Designing a minibinder for a DUF4367 domain-containing protein

The target is a DUF4367 domain-containing protein, or possibly one domain of it: MEENMALKKKITKPNGIQLEYHRIAMMTVEVNQQTTLLVRSYLSEDGREYEKMYEAGEIKGNNVTLPYNEGEYYHFEYSDDITIQGAYTLLKTLDEFSGAEDI

The starting binder has 64 residues: MEEVKIEEKPEYILITFRAPRRRVEPIIARAKAEVLGKEDAVMAMRTEPKGDDKEVEVKLYPER

Predicted structure:
Amino acid sequence: MEENMALKKKITKPNGIQLEYHRIAMMTVEVNQQTTLLVRSYLSEDGREYEKMYEAGEIKGNNVTLPYNEGEYYHFEYSDDITIQGAYTLLKTLDEFSGAEDI
Amino acid sequence: MEEVKIEEKPEYILITFRAPRRRVEPIIARAKAEVLGKEDAVMAMRTEPKGDDKEVEVKLYPER
């Protein structure tokens, strides 16, 4: 039922590339210090699906190139208890992700 | 050396251990590879300083 969670929003990164599918890959809580989210962004949801196939060994051939994606860290005040759903809510408090669609 | 506890829960795999700071990342990488191979997961990590060590809790949520 609750399979994957991501945000959909067209965001132009400083290198000029527009990415529109954003998933939290990692949440780090350093007790009494900070909370950090690693967000990986893709050209589209299809790019993320291709990455999953590649990582699972389902893509055949030499010199396979993954669709473009990049990661970025976002830092927040320490929170004792954070869930994946809560982390996406936290991301949407940033101007960059404001108005992003949950998918 | 470091004792790494791995427990499979209904919604995630739990990895817990205590280790010096420099050992945390290698231990997590090794444990993740052992339980998921190359399969991806959302990782939730909680760390707490304990003297020169870190007490570490990692939850791996496999993605479908």
């Amino acid at each position: 039922m609750e399979e994957n969670m991501a945000l959909k929003k067209k965001i132009t990164k400083p290198n000029g590339i527009q990415l529109e599918y954003h998933r939290i890959a990692m949440m780090t809580v350093e007790v009494n210090q900070q909370t950090t989210l690693l967000v990986r962004s893709y050209l589209s949801e299809d790019g993320r699906e291709y990455e999953k196939m590649y990582e699972a060994g389902e893509i055949k051939g030499n010199n396979v190139t993954l669709p473009y994606n990049e990661g970025e860290y976002y830092h927040f005040e320490y929170s004792d208890d954070i869930t994946i759903q809560g982390a996406y809510t936290l991301l949407k408090t940033l101007d960059e992700f404001s108005g992003a669609e949950d998918i | 050396m470091e004792e790494v506890k791995i427990e499979e829960k209904p919604e995630y795999i739990l990895i817990t251990f205590r280790a010096p700071r420099r050992r945390v990342e290698p231990i997590i990488a090794r444990a993740k590879a052992e339980v998921l191979g190359k399969e991806d997961a959302v990782m939730a990590m909680r760390t707490e300083p304990k003297g020169d060590d870190k007490e570490v809790e990692v939850k791996l949520y496999p993605e479908r």

The binder's third strand lies alongside a target strand, with binder Met43, Met45 and Thr47 making backbone hydrogen bonds to target Ala25, Met27, Val29 and Val31. Nearby, the target offers hydrophobic Ile84 and positively charged Arg23 and Arg48. All structures and outcomes here are computed predictions, plausible but untested by experiment. Each round alters the best design so far, called the parent.

What does V42K+R64Q do, given that binder Val42 rests on target Ile84 and binder Arg64 grazes target Lys52? Computed binding goes down sharply. The variant has no reliable placement, perhaps because lysine brings a charge against a hydrophobic surface.

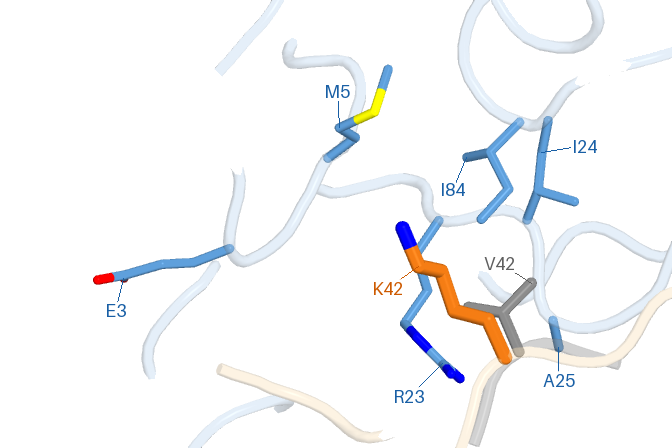
V42K on the parent's pose near target Ile24 and Ile84, with the old side chain gray, the new one orange and target residues blue. Each close-up shows one of several predicted models, with close polar atoms joined by dashes; the text goes by what most predictions agree on, which may be fewer bonds.

Binder Asp40 and Glu63 both form salt bridges with target Arg23 and Arg48, so how does D40S+E63R+R64H fare? It is predicted to be harmless, and the parent stays. Ser40 hydrogen-bonds to target Arg48, while the other new residues make only glancing contact. The salt bridges appear dispensable.

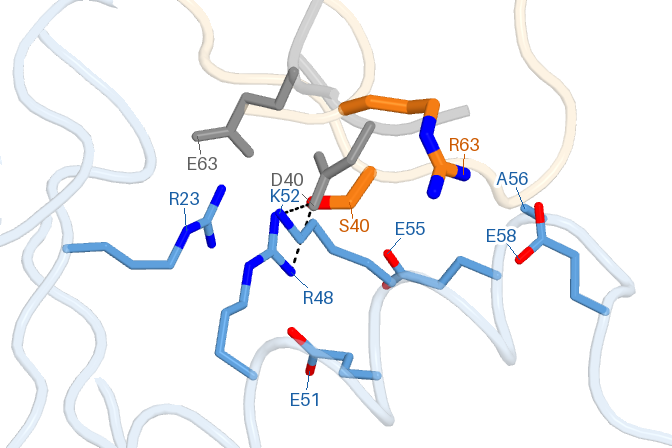
D40S+E63R near target Arg23, Arg48 and Lys52.

Binder Ala44 brushes target Met27, and binder Arg46 contacts target Val31 and Asp80. What follows from A44V+R46Y+E63L, which also replaces salt-bridging Glu63? Computed binding is about level, and nothing is kept. Val44 packs against target Met27 and Ile84, and Tyr46 against target Val29, possibly offsetting the lost charge pairs.

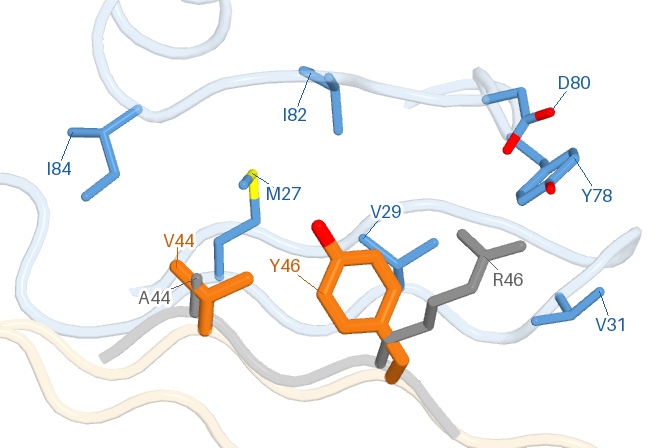
A44V+R46Y near target Met27, Val29 and Ile84.

What about V42Y+T47N+R64Y, at binder positions that touch target Ile84, pair with the target strand and graze target Lys52, respectively? The calculation shows no real preference, so the parent remains. Tyr42 reaches target Ile24, Met27 and Ile84, and Tyr64 meets target Met5, but binder Glu63 loses its salt bridges. Asn47 keeps the strand pairing, which uses backbone atoms.

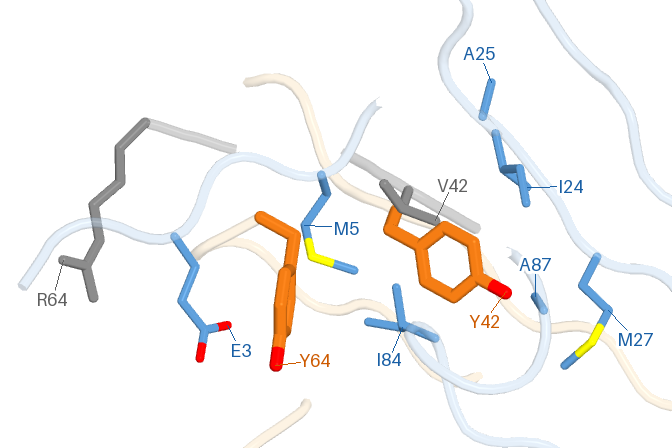
V42Y+R64Y near target Met5, Ile24, Met27 and Ile84.

Binder Met45 lies against target Thr28, and binder Arg46 pairs with target Asp80. How does M45Y+R46V compare? It is predicted to bind worse. Tyr45 adds contact with target Met26, and Val46 with target Val29, but this packing may not repay the lost bonds to Asp80.

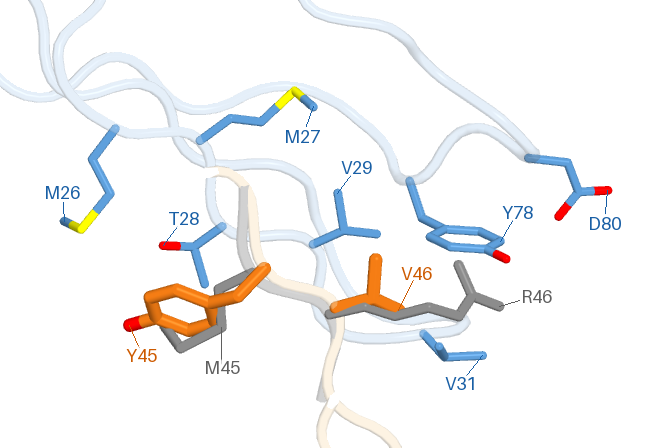
M45Y+R46V near target Met26, Thr28, Val29 and Asp80.

Binder Val42 and Tyr61 touch target Ile84, while binder Met43 covers target Met26. What happens with V42K+M43A+Y61F? The calculation strongly disfavors it and finds no dependable pose. Lys42, shared with the first round, is the natural suspect, though it is never tested alone.

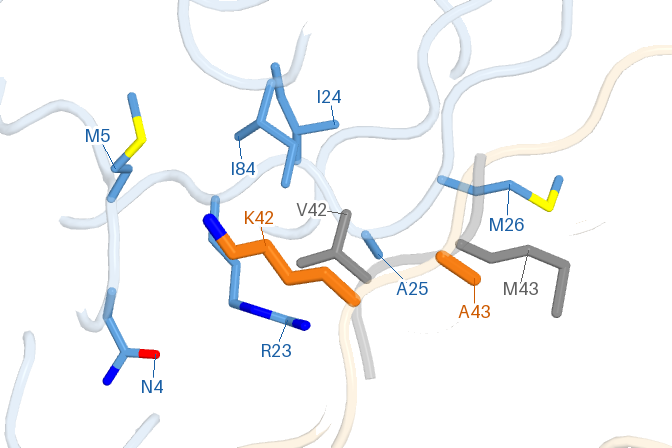
V42K+M43A on the parent's pose, near target Met26 and Ile84.

Binder Asp40 pairs with the target arginines but sits near like-charged target Glu51, and binder Ala41 skims target Arg23 and Ala25. What does D40S+A41P bring? Computed binding goes up, and this becomes the parent. The Ser40 backbone hydrogen-bonds to target Arg23, Arg48 and Glu55, and its side chain to the latter two. Pro41 makes little contact. Since Ser40 brought no gain with different partners earlier, proline may help by holding the loop in a suitable shape.

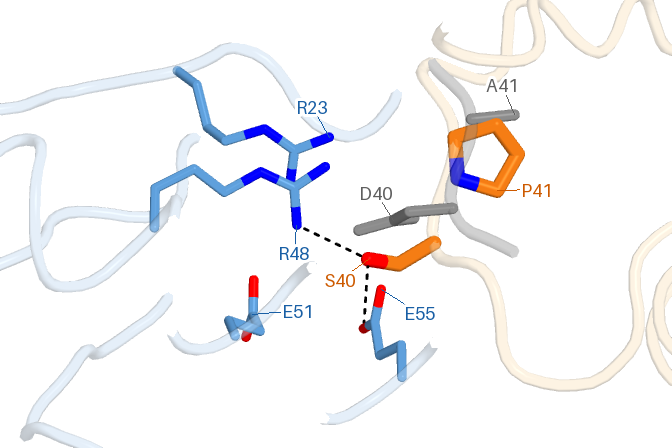
D40S+A41P near target Arg23, Arg48, Glu51 and Glu55.

Binder Glu11 has no steady contact, whereas binder Met43 and Met45 rest on target Met26 and Thr28. Where does E11V+M43R+M45Y lead? It is predicted to be harmful. The binder docks differently, with the Arg43 backbone now bonded to target Val31, suggesting that these side chains suit the original strand alignment less well.

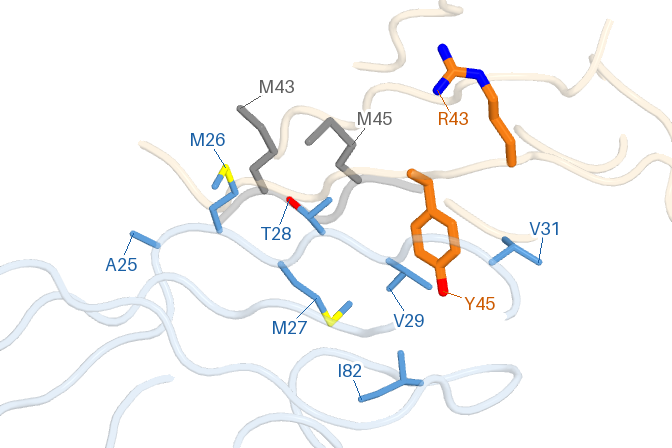
M43R+M45Y near target Met26, Val29 and Val31.

Binder Arg46 contacts target Val31 and Asp80, binder Tyr61 now only grazes target Glu2, and binder Glu63 pairs with target Arg23, Arg48 and Lys52. What comes of R46V+Y61Q+E63D? The variant is predicted to bind far worse. The pose shifts, and although Asp63 keeps both arginine bridges, Val46 and Gln61 hardly reach the target. Losing Arg46 may contribute, as in the earlier R46V round.

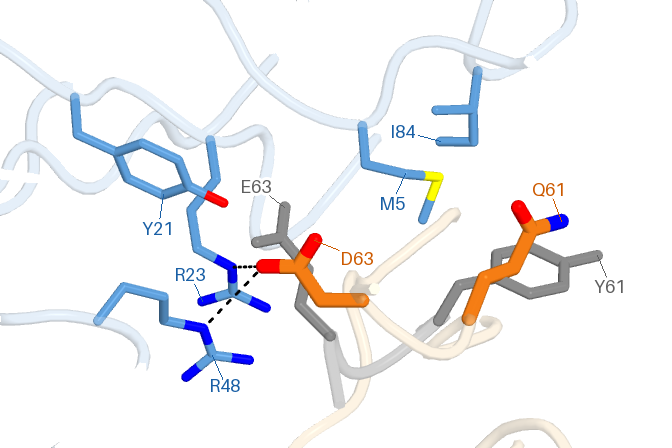
Y61Q+E63D near target Arg23, Arg48 and Ile84, with the parent overlaid on the variant.

How does E11V+M43S+A44V perform, replacing the binder's noncontacting Glu11 and its residues beside target Met26 and Met27? Computed binding goes down steeply. Ser43 keeps the strand bonds and the Met26 contact, and Val44 packs against target Met27 and Ile84, while contacts with target Glu3 and Lys52 disappear. This hardly explains so large a drop, though serine's weaker preference for strands may matter.

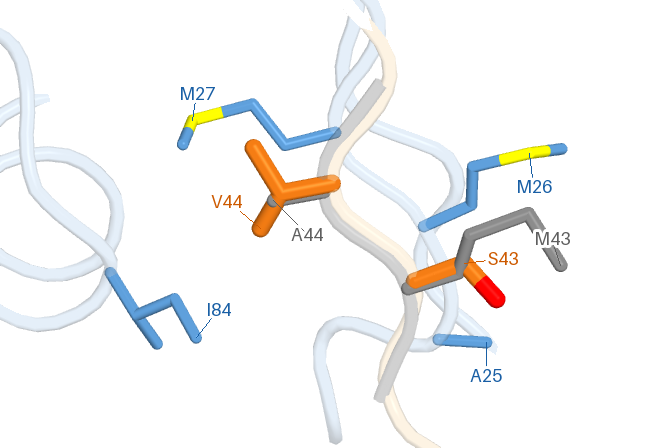
M43S+A44V near target Met26, Met27 and Ile84.

Binder Ser40 bonds to target Arg23, Arg48 and Glu55, and binder Met45 pairs with the target strand. What is the effect of S40D+M45R? It is disfavored by the calculation. In a different pose, Asp40 only brushes target Leu38 and Arg40, and Arg45 has no steady partner. Either new charge could be responsible.

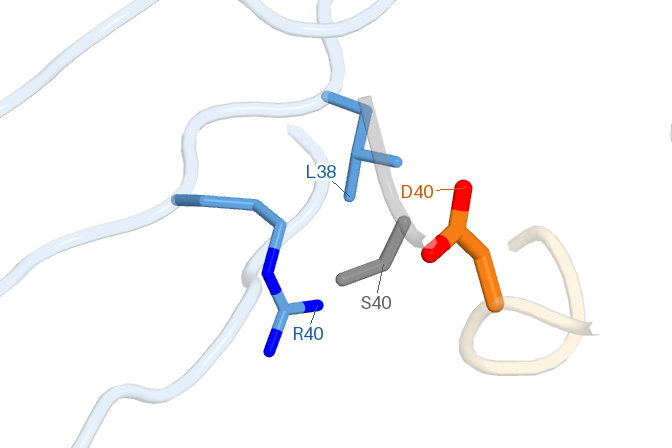
S40D near target Leu38 and Arg40, with the parent overlaid on the variant.

What does V42D+M43K+R46P do to the binder positions touching target Ile84, Met26 and Val31? It is predicted to be very harmful, and no trustworthy complex emerges. Charges replace hydrophobic side chains and proline tends to disrupt strands, so any of the three might be the cause.

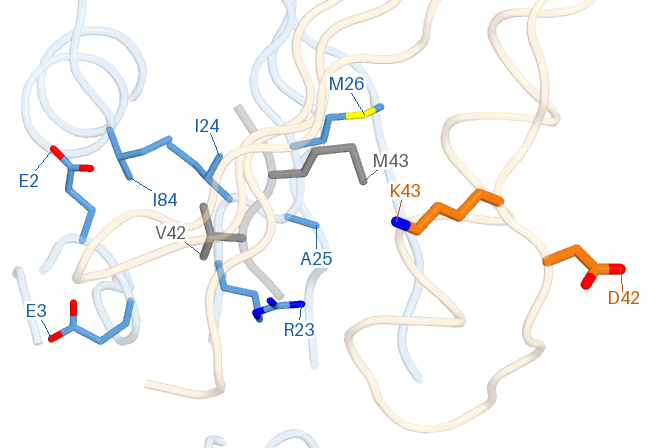
V42D+M43K on the parent's pose, near target Met26 and Ile84.

Binder Glu39 skims target Glu55, binder Val42 touches target Glu3 and Ile84, and binder Met43 lies on target Met26. How does E39R+V42L+M43I fare? It is predicted to bind better and becomes the parent. Leu42 spans target Ile24, Met27 and Ile84, Ile43 preserves the strand contacts, and Arg39 stays peripheral. Binder Arg64 gains a hydrogen bond to the backbone of target Asn4. Fuller hydrophobic packing and isoleucine's preference for strands plausibly outweigh the salt bridges that binder Glu63 loses.

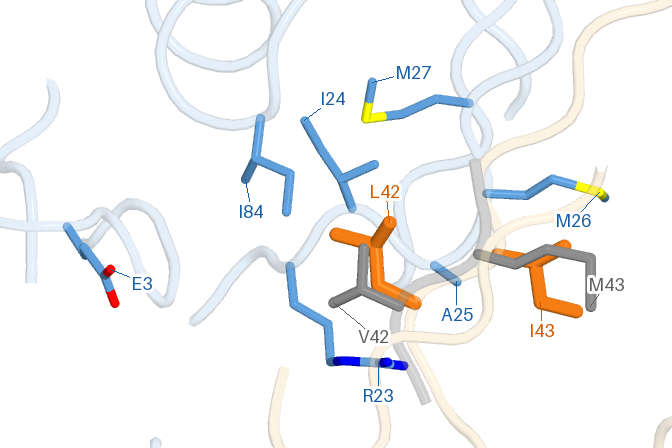
V42L+M43I near target Ile24, Met26, Met27 and Ile84.

With binder Ser40 bonded to target Arg23, Arg48 and Glu55, Leu42 on the hydrophobic patch and Arg46 on target Val31, what follows from S40Q+L42F+R46A? Computed binding goes far down. Phe42 keeps leucine's partners, but Gln40 hydrogen-bonds only to Arg23, and Ala46 leaves Val31. Binder Arg64 also loses its bond to target Asn4. These losses may matter more than the ring's bulk, since Tyr42 was tolerated.

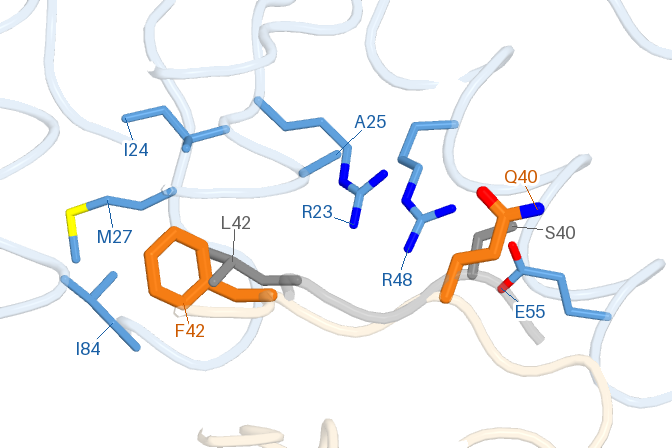
S40Q+L42F near target Arg23, Ile24, Glu55 and Ile84.

Binder Ala44 and Met45 sit against target Met27 and Thr28, while binder Pro49 has no steady contact. What does A44V+M45I+P49K yield? The calculation favors it, and it becomes the parent. Val44 touches target Met27 and Ile84, Ile45 covers target Met26 and Thr28, and Lys49 finds no lasting partner. Beta-branched side chains probably steady the strand while packing well. Val44 also appeared in neutral and losing rounds, so it cannot take the credit alone.

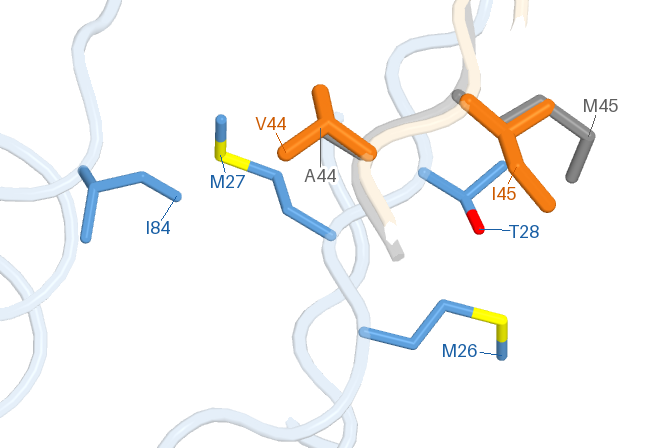
A44V+M45I near target Met26, Met27, Thr28 and Ile84.

Binder Ser40 holds its hydrogen-bond network, Pro41 lightly touches the target, and Arg64 bonds to target Asn4. What happens with S40R+P41Q+R64I? The variant is predicted to bind much worse. Arg40 keeps backbone bonds to target Arg48 and Glu55, but the Arg23 bond and serine's side-chain bond are gone, and Ile64 loses contact. A looser loop without proline may add to the cost.

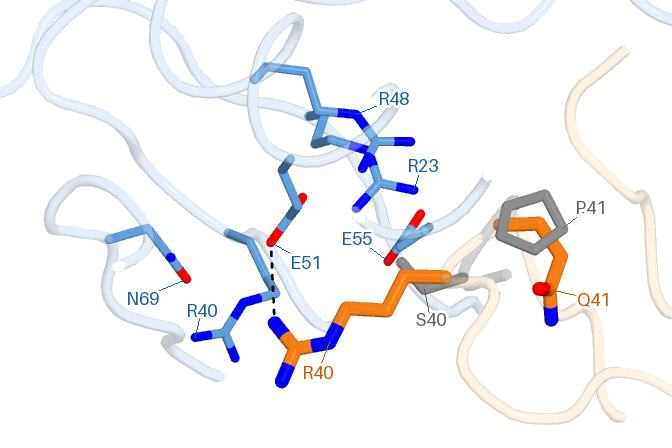
S40R+P41Q near target Arg23, Arg48 and Glu55.

The best design carries D40S+A41P, E39R+V42L+M43I and A44V+M45I+P49K. It has a confidently modelled interface and is predicted to bind far better than the start: MEEVKIEEKPEYILITFRAPRRRVEPIIARAKAEVLGKRSPLIVIRTEKKGDDKEVEVKLYPER

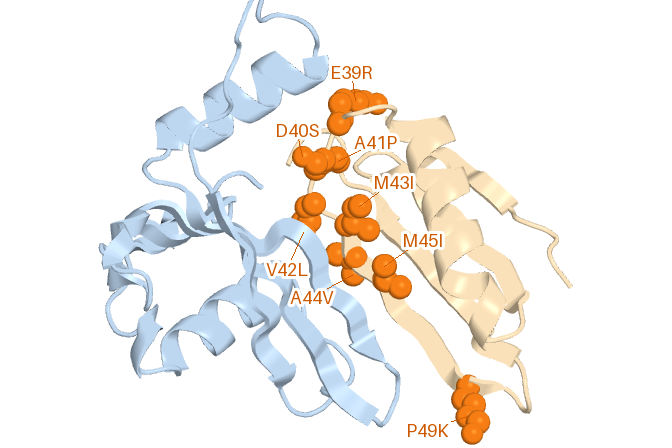
The final complex, with the target pale blue, the binder pale orange and side chains that differ from the start as orange spheres.

The predictions favor a binder strand whose positions 43, 45 and 47 pair with the target backbone from Ala25 to Val31. Hydrophobic side chains suit this stretch: Leu42 against target Ile24 and Ile84, followed by beta-branched Ile43, Val44 and Ile45, the last two covering target Met26 through Thr28. Binder Arg46 and Glu48 rest on target Val31, with Arg46 also bonding to target Tyr78. In the preceding binder loop, small, polar Ser40 beside Pro41 is favored for hydrogen bonding to target Arg23, Arg48 and Glu55, while salt bridges from binder position 63 seem optional.

Because replacements always come in groups, the warnings are inferences. The predictions argue against charges at binder positions 42, 43 and 45, small residues at 43, tyrosine at 45, long side chains at 40, and valine, alanine or proline at 46.